# Shaping a small binder against a Pseudomonas DUF2591 protein

The binder covers a surface where short strands and their neighbouring loops expose aromatic rings among acidic side chains. That surface belongs to a DUF2591 domain-containing protein from the Pseudomonas aeruginosa group. Every structure and binding effect described here is computed, and none is measured.

Target sequence: MALHGSMVEVRASDLEGVALDWAVANAKTGKVLVFPEGEHFPPDGSISLNDDDFTLWLNDGEGDSEWWSPSTLWSQCGPLLDEHILSLRVAVEPKAGWEAVGGVKYSATAKDRDGCEKMAFGDTRMVATCRAVVEAELGALVSVPAELLC

Starting binder, 83 residues in four helices: MRERVRRLLEESLAEARREGTDQATIKAIAKRRFAEFLRENGLPDGERAIKRQMFIVRVVMSAMNGGPNERADNRFIDRASRL

Backbone model:
């Protein structure tokens, strides 16, 4: 399966997995690169999507990279939380619905560039944080490569 | 060449699974085995080798993190052989 360049609009609140991580990368850098296309060495701090398996990689500018997954790695989510998040809480759910819908969720609140607060939810603190950051930086609807939504 | 690349990937994964799961350890294993692969096969370490190394390291690291590359796949072997 190859990357064809088609983009699909998705609500930030619905992003998960690699699509969420891609959106965070896009919010952070403005452009997610495609590997192995282009330069021999992606620039330091750039993030590339492998076109063979749709995995994400943070580059060091010297031909090395590390796994990019801020929705599951605290070392990557923590700086996002420190920079963008105003509050991170256990979400309050309707009492009757908690056991039926699978329990505790988390909410994260970030401030967008206009000073408006954006609240997002997730099953983990990292997912809630990443969704809030994406919504604050990119808006409620974001474009992601269609291949990441499978 | 394809079989040699397959062996490189499989042995790198096996060693990574034995030695640990942190990214630095996994990368060091993959890079060392790739350097040995170049030497054993008389291959130059120029520009093409760099991109092939990046690909191999990414495949091994992805497999160790539960990504789609948990097993050496013919498509990844083919790509690594041609880069």
């Amino acid at each position: 399966m190859a990357l064809h360049g088609s983009m699909v609009e998705v609500r930030a609140s619905d992003l998960e997995g690699v699509a969420l991580d891609w959106a965070v990368a896009n919010a952070k850098t403005g452009k997610v690169l495609v590997f192995p296309e282009g330069e021999h060495f992606p620039p330091d701090g750039s993030i590339s999507l492998n076109d063979d398996d749709f995995t994400l990689w943070l580059n060091d500018g010297e031909g090395d990279s590390e796994w990019w997954s801020p929705s599951t790695l605290w070392s990557q989510c923590g700086p996002l939380l420190d920079e963008h998040i105003l509050s991170l809480r256990v979400a309050v759910e309707p009492k009757a619905g908690w056991e039926a819908v699978g329990g505790v969720k988390y909410s994260a609140t970030a401030k967008d560039r206009d000073g408006c607060e954006k609240m997002a939810f997730g099953d983990t603190r990292m997912v809630a944080t990443c969704r809030a950051v994406v919504e604050a930086e990119l808006g409620a609807l974001v474009s992601v490569p269609a291949e990441l939504l499978c | 060449m394809r079989e040699r690349v397959r062996r490189l990937l499989e042995e790198s994964l096996a060693e990574a699974r034995r030695e640990g799961t942190d990214q630095a350890t996994i990368k060091a294993i993959a890079k060392r085995r790739f350097a040995e692969f170049l030497r054993e096969n008389g291959l130059p370490d120029g520009e093409r080798a760099i991109k092939r190394q990046m690909f191999i390291v990414r495949v091994v690291m992805s497999a160790m993190n539960g990504g789609p590359n948990e097993r050496a796949d013919n498509r990844f072997i083919d790509r690594a052989s041609r880069l």

Each design makes one or more swaps in the working design, the best binder so far, and is compared with it. Swaps are always in the binder, and target residues are identified as such.

## 1. How does the starting binder fare with Lys27Phe, Glu47Ile and Lys51His?

Predicted binding is much weaker, with no reliable placement on the target. Lys27, in helix 2, forms a salt bridge with target Asp64, which phenylalanine cannot do. In helix 3, Glu47 hydrogen-bonds to target His40, and Lys51 to nearby backbone. Any of the three swaps could be responsible.

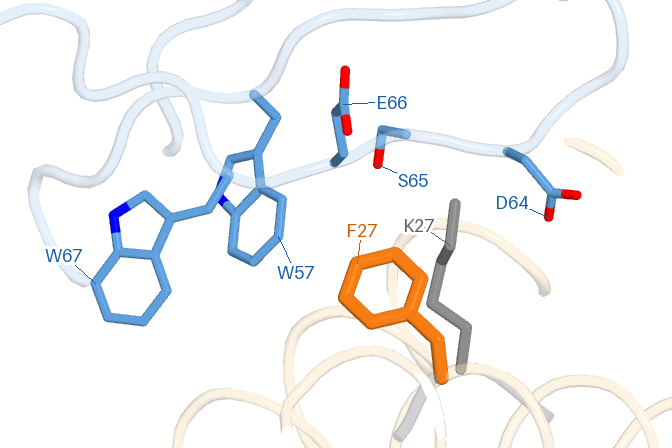
Lys27Phe near target Asp64 and Ser65, with the old side chain gray, the new one orange and target residues blue. These views use one predicted model apiece and draw its polar contacts as dashes; the text follows the consensus of the predictions, so the two can differ.

## 2. What follows from Lys27Arg, Glu47Ala and Arg58Asn?

The design ranks far lower, and its position is uncertain. Arg58, in helix 3, lies against target Phe35 and Trp57 and hydrogen-bonds to target Ser48, Asn50, Asn59 and Ser65. Asparagine is probably too short for that network, though the other swaps may contribute.

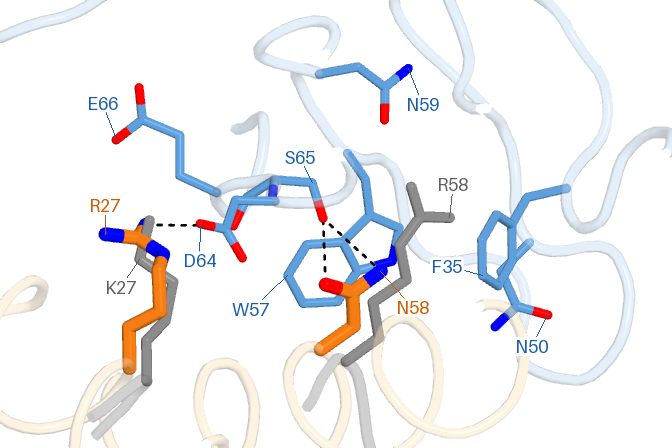
Arg58Asn and Lys27Arg near target Phe35, Trp57 and Asp64.

## 3. What about Met54Ala, Phe76Tyr and Arg79Met?

Predicted binding is sharply reduced, leaving no dependable model of the complex. Met54, in helix 3, nestles against target Phe35, Pro42 and Gly63, where alanine may leave a gap. In helix 4, Phe76 touches target Asp52 and Asp53, while replacing Arg79 removes the charge that pairs with target Asp51 and Asp52.

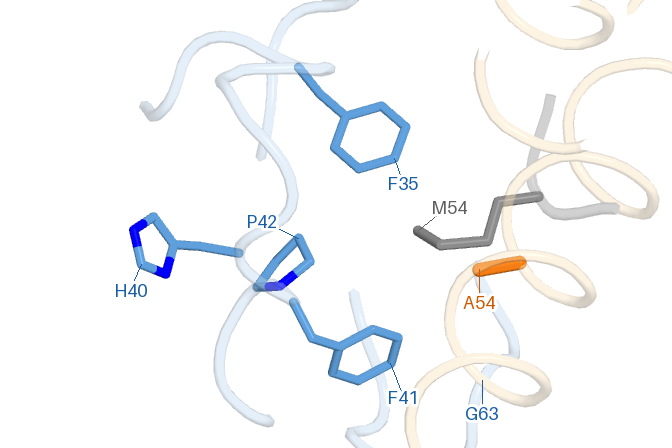
Met54Ala near target Phe35, Pro42 and Gly63.

## 4. Where do Arg52Tyr and Met61Gln lead?

Predicted binding is weaker, and the placement is unreliable. Both sit in helix 3, where Arg52 has no steady partner and Met61 rests on target Trp57. Polar glutamine may suit that ring less well.

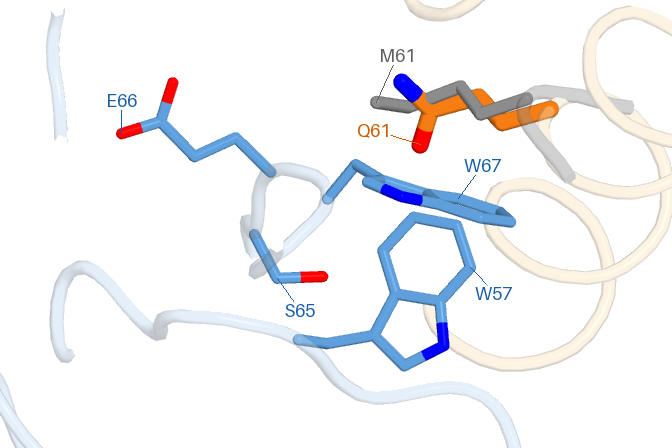
Met61Gln near target Trp57 and Trp67.

## 5. What does Lys31Arg do alone?

It is predicted to be helpful and enters the working design. This helix 2 position keeps its salt bridge to target Asp64, and arginine's broader tip also lies against that residue, a plausible source of the gain. Elsewhere, Met61 reaches target Trp67 and Asn69 loses a hydrogen bond.

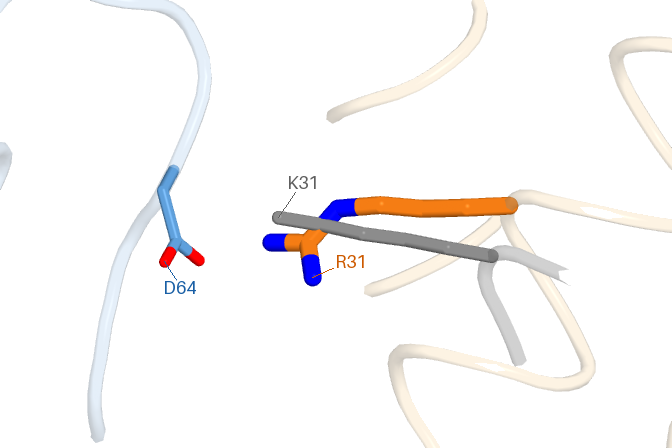
Lys31Arg beside target Asp64.

## 6. How do Met54Tyr, Arg58Tyr and Arg79Tyr fare?

The design ranks far lower and cannot be placed confidently. Stiff rings replace a flexible methionine and two charged arginines. They may fit poorly around target Phe35, and they cannot form Arg79's salt bridges.

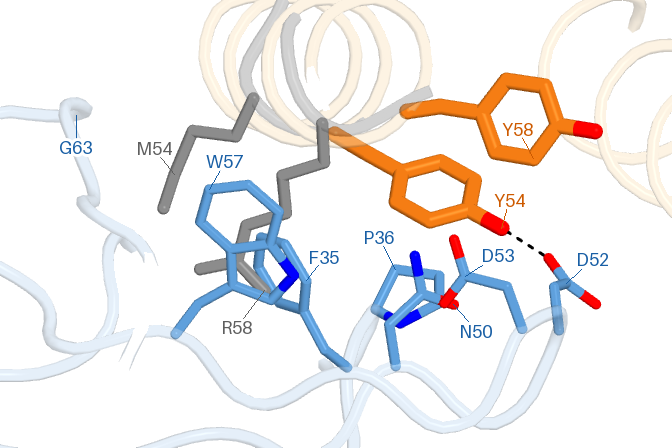
Met54Tyr and Arg58Tyr near target Phe35, Asn50 and Trp57.

## 7. What happens when Arg52Tyr joins Asn69Ser?

Predicted binding is improved, and both swaps stay. Asn69, in a loop, only grazes target Asp53, and neither new residue has a steady partner, so direct contacts do not explain the gain. Elsewhere, Arg75 trades a backbone hydrogen bond for a salt bridge with target Asp52. In hindsight, Met61Gln looks the likelier problem in design 4.

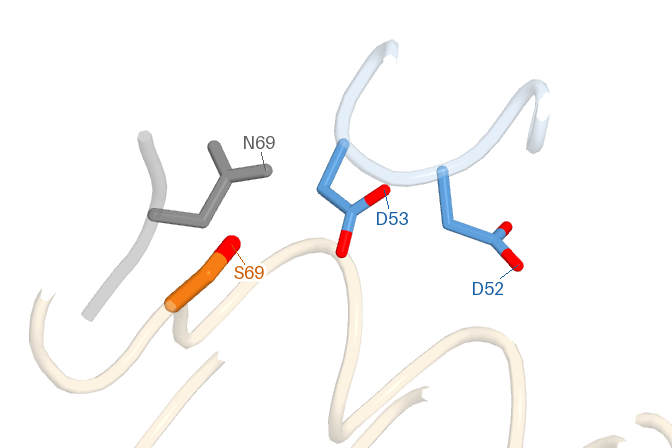
Asn69Ser near target Asp52 and Asp53.

## 8. What comes of Lys27His, Arg58Lys and Ala72His?

Predicted binding is much weaker, with no settled position. Lysine keeps the charge at 58 but has fewer hydrogen-bond donors than arginine. Histidine is mostly uncharged, probably a poor partner for target Asp64, and adds bulk at 72, where helix 4 skims target Asp52 and Asp53.

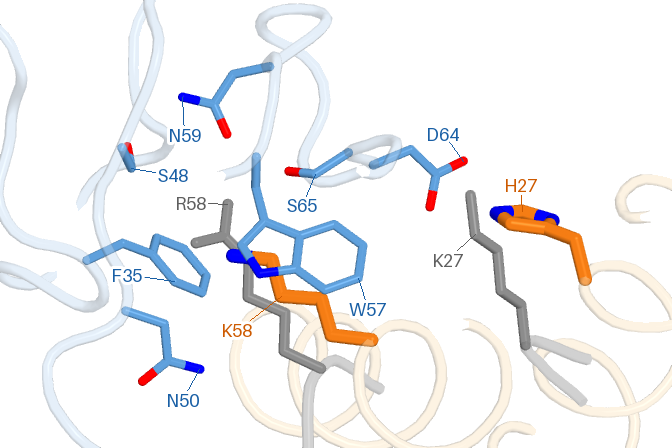
Arg58Lys and Lys27His near target Asn50, Asn59 and Asp64.

## 9. How does the binder respond to Glu47Lys, Lys51Leu and Arg71Gln?

It ranks far lower, and its placement is doubtful. Glu47's charge is reversed beside target His40, and leucine cannot make Lys51's hydrogen bonds to the backbone of target Pro36 and Gly38. Arg71, in helix 4, bonds to target Met1's backbone. The effects cannot be separated.

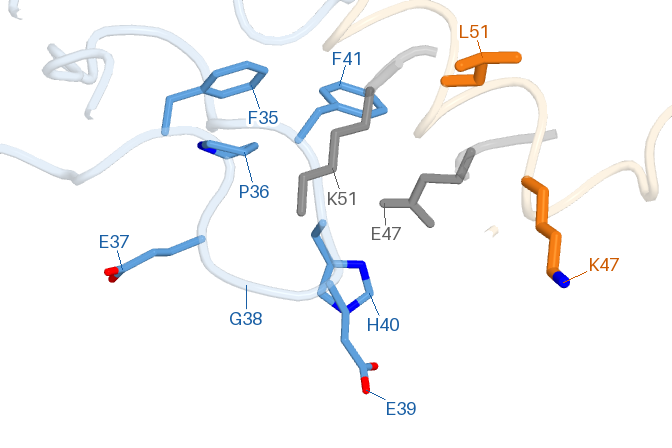
Lys51Leu and Glu47Lys, laid onto the earlier design's pose, near target Pro36, Gly38 and His40.

## 10. What does Ile50Arg do alone?

It is predicted to be harmful. Arginine, in helix 3, keeps isoleucine's contact with target Phe41 but gains no partner. Meanwhile Glu47 loses target His40 and Lys51 loses target Phe41, suggesting that the swap unsettles its neighbours.

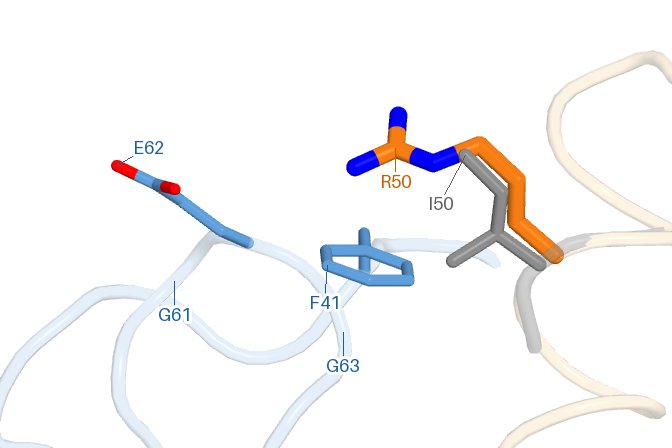
Ile50Arg near target Phe41 and Glu62.

## 11. What about Glu10Ala, Lys51Phe and Phe55Trp?

This design is predicted to bind more tightly and becomes the working design. Phe51 gives up lysine's hydrogen bonds but spreads across target Phe35, Pro36, Gly38, Glu39 and His40. Trp55, also in helix 3, stays against target Phe35 and Pro36 and hydrogen-bonds to target Asp52. Arg48 and Tyr52 now engage target Glu39, while position 10, in helix 1, remains without a partner. Broader coverage of this loop may explain the shared gain.

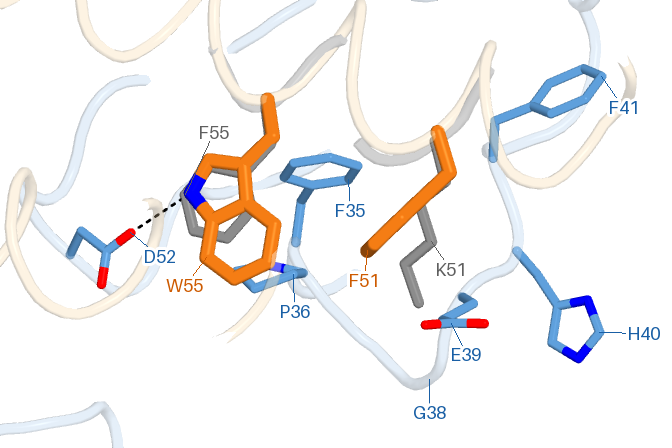
Lys51Phe and Phe55Trp near target Phe35, Glu39, His40 and Asp52.

## 12. Where do Gln23Pro, Tyr52His and Asn65Ala lead?

Predicted binding is greatly reduced, with no trustworthy placement. Gln23 and Asn65 both touch target Trp67; proline may distort helix 2, and alanine offers little surface. Histidine may also fall short of Tyr52's partner, target Glu39.

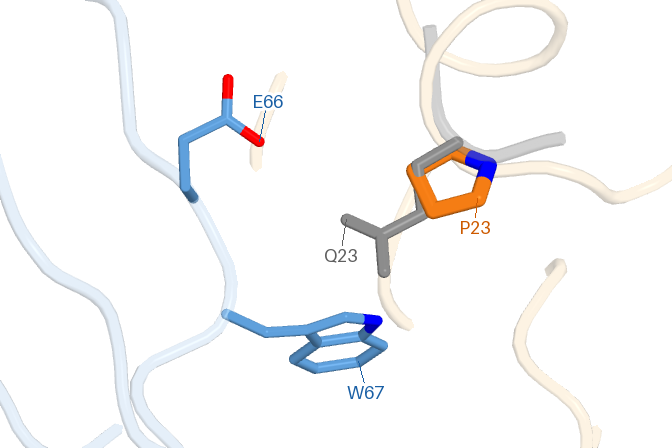
Gln23Pro, laid onto the earlier design's pose, near target Glu66 and Trp67.

## 13. How do Ile26Val, Asn65Met and Gly66Val fare?

Predicted binding is stronger, and all three carry forward. At the end of helix 3, Met65 keeps asparagine's contact with target Trp67 and Val66 adds another, although Met61 loses its own. Nonpolar side chains plausibly suit this large ring. Position 26, in helix 2, has no steady target contact before or after.

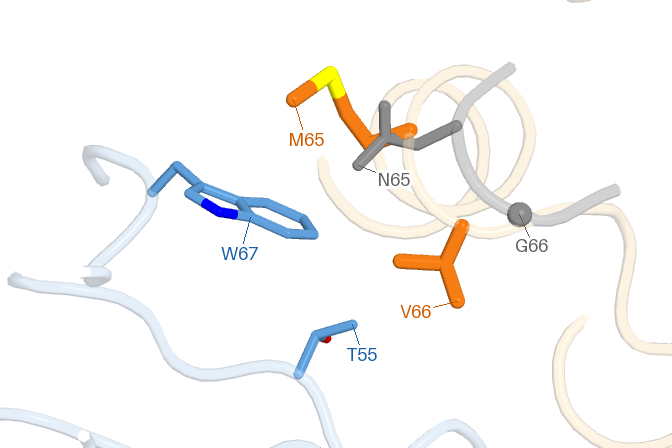
Asn65Met and Gly66Val near target Thr55 and Trp67.

## 14. What follows from Lys27Leu, Met54Trp and Arg58Ile?

The design ranks far lower and has no convincing position. Nonpolar side chains can make neither Lys27's salt bridge nor Arg58's hydrogen bonds, and tryptophan may overfill Met54's space.

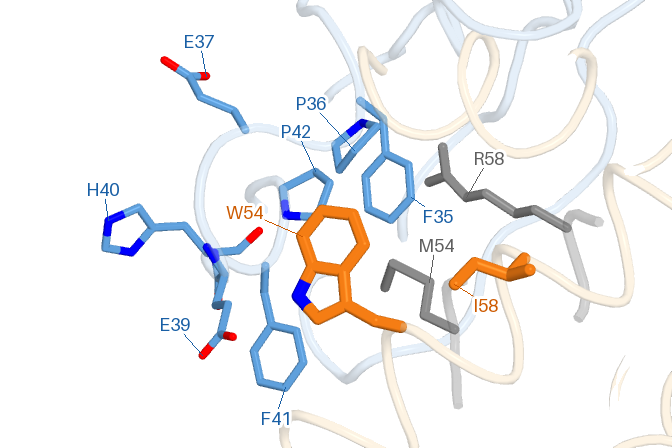
Arg58Ile and Met54Trp, laid onto the earlier design's pose, near target Phe35, Phe41 and Pro42.

## 15. What happens when Ile50Arg comes with Ser62Gly?

The design ranks higher and becomes the working design. Arg50 touches target Phe41 and this time hydrogen-bonds to target Glu62's backbone. Glycine gives up Ser62's hydrogen bonds to target Asp53 and Thr55, but may let helix 3 settle closer, since Val66 now reaches target Thr55. The contrast with design 10 could reflect Gly62 or the swaps adopted in between.

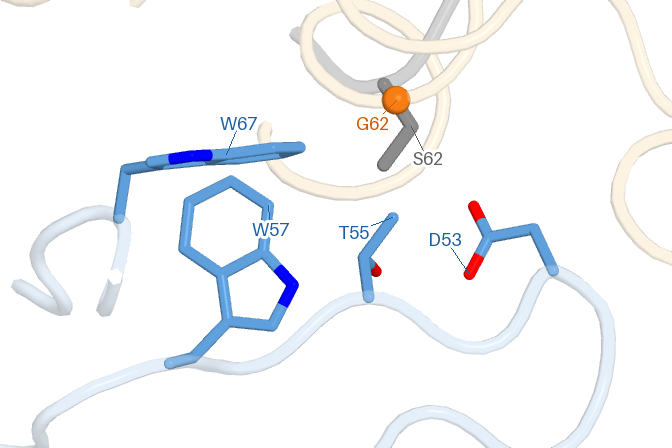
Ser62Gly near target Asp53, Thr55 and Trp67.

## 16. What comes of Lys27Gly and Phe51Leu?

Predicted binding is much weaker. Glycine loses Lys27's salt bridge to target Asp64 and its hydrogen bond to target Ser65's backbone. The smaller Leu51 keeps target Phe35, Glu39 and Phe41 but misses His40, and Tyr52 lets go of target Glu39. Either swap, or both, could be costly.

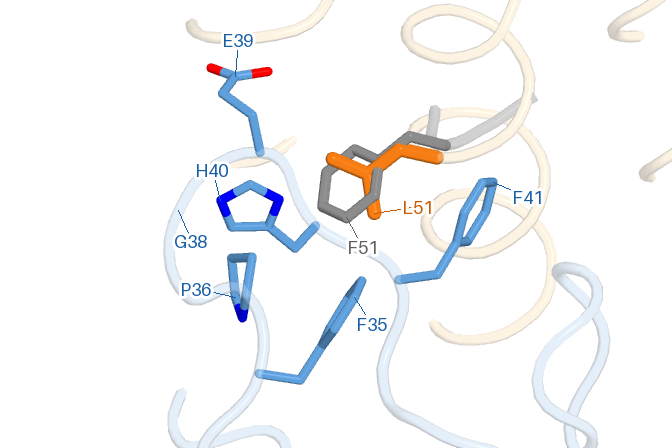
Phe51Leu near target Phe35, Glu39, His40 and Phe41.

## 17. What does Phe51Tyr do alone?

Predicted binding is essentially unchanged, so Phe51 stays. Tyrosine keeps the ring contacts and adds hydrogen bonds to the backbone of target Glu37 and Gly38. However, Arg58 loses its bonds to target Ser48 and Asn50, which may cancel the benefit.

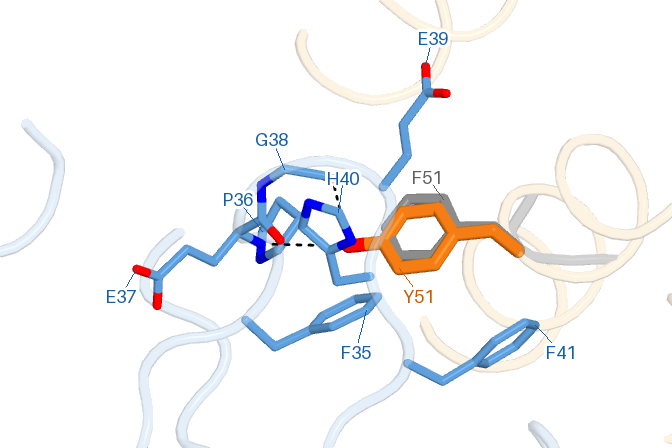
Phe51Tyr near target Glu37, Gly38 and His40.

## 18. What about Tyr52Val and Met54Val?

The pair is predicted to be very harmful, leaving the placement uncertain. Valine cannot make Tyr52's hydrogen bond to target Glu39, probably lacks Met54's reach, and is less suited to a helix.

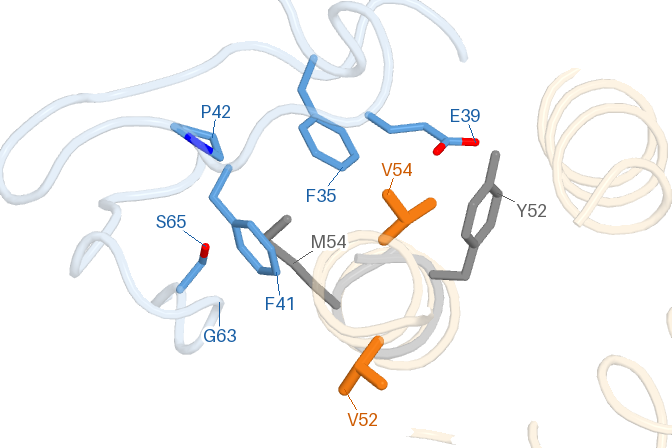
Met54Val and Tyr52Val, laid onto the earlier design's pose, near target Phe35, Glu39 and Pro42.

## 19. What does Arg58Trp do alone?

The design is predicted to bind far more weakly, with no reliable position. This single swap isolates Arg58's importance. Its flat, charged tip apparently suits a site that combines rings with several hydrogen-bond acceptors, a role that none of the replacements appears to fill.

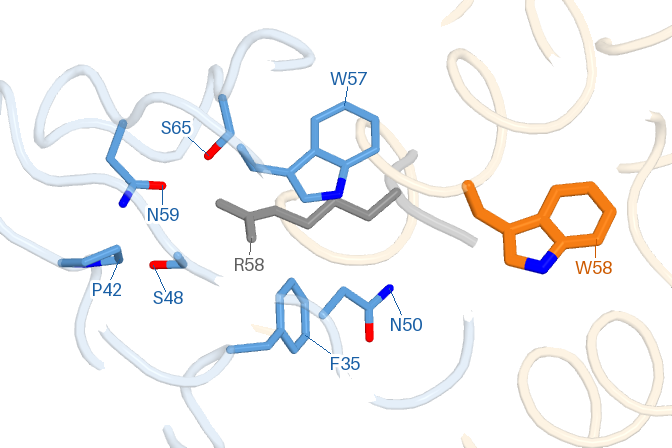
Arg58Trp near target Phe35, Ser48, Asn50, Trp57 and Asn59.

## What this target wants from a binder

Design 15 is the best overall, ranking far above the start with a confidently predicted interface.

Final binder: MRERVRRLLAESLAEARREGTDQATVKAIARRRFAEFLRENGLPDGERARFYQMWIVRVVMGAMMVGPSERADNRFIDRASRL

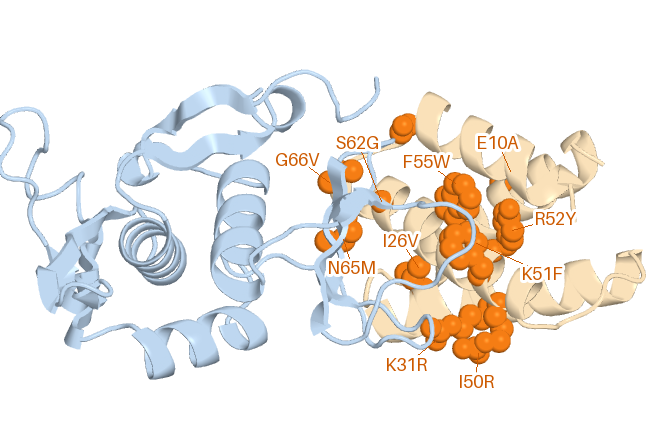
The final complex, with the target pale blue, the binder pale orange and side chains that differ from the start as orange spheres.

The predictions favor an interface built on helix 3, with Arg58 against target Phe35 and Trp57, hydrogen-bonding to the surrounding polar residues. They favor flexible Met54 beside it, although that position only ever changes alongside others. Phenylalanine or tyrosine at 51, together with Trp55, covers target Phe35 and the adjoining loop. Nonpolar Met61 meets target Trp57, and Met65 and Val66 meet target Trp67.

Around this centre, the predictions favor positive charge facing the target's acids: Lys27 and Arg31 at Asp64, Arg48 at Glu39, and Arg71 and Arg75 at Asp52. Tyr52 adds a hydrogen bond to target Glu39, while Arg50 is favored only in the later setting that includes Gly62.

Above all, the predictions argue against replacing Arg58. Less directly, they discourage shrinking or enlarging Met54, replacing Lys27, putting leucine at 51 or making position 61 polar.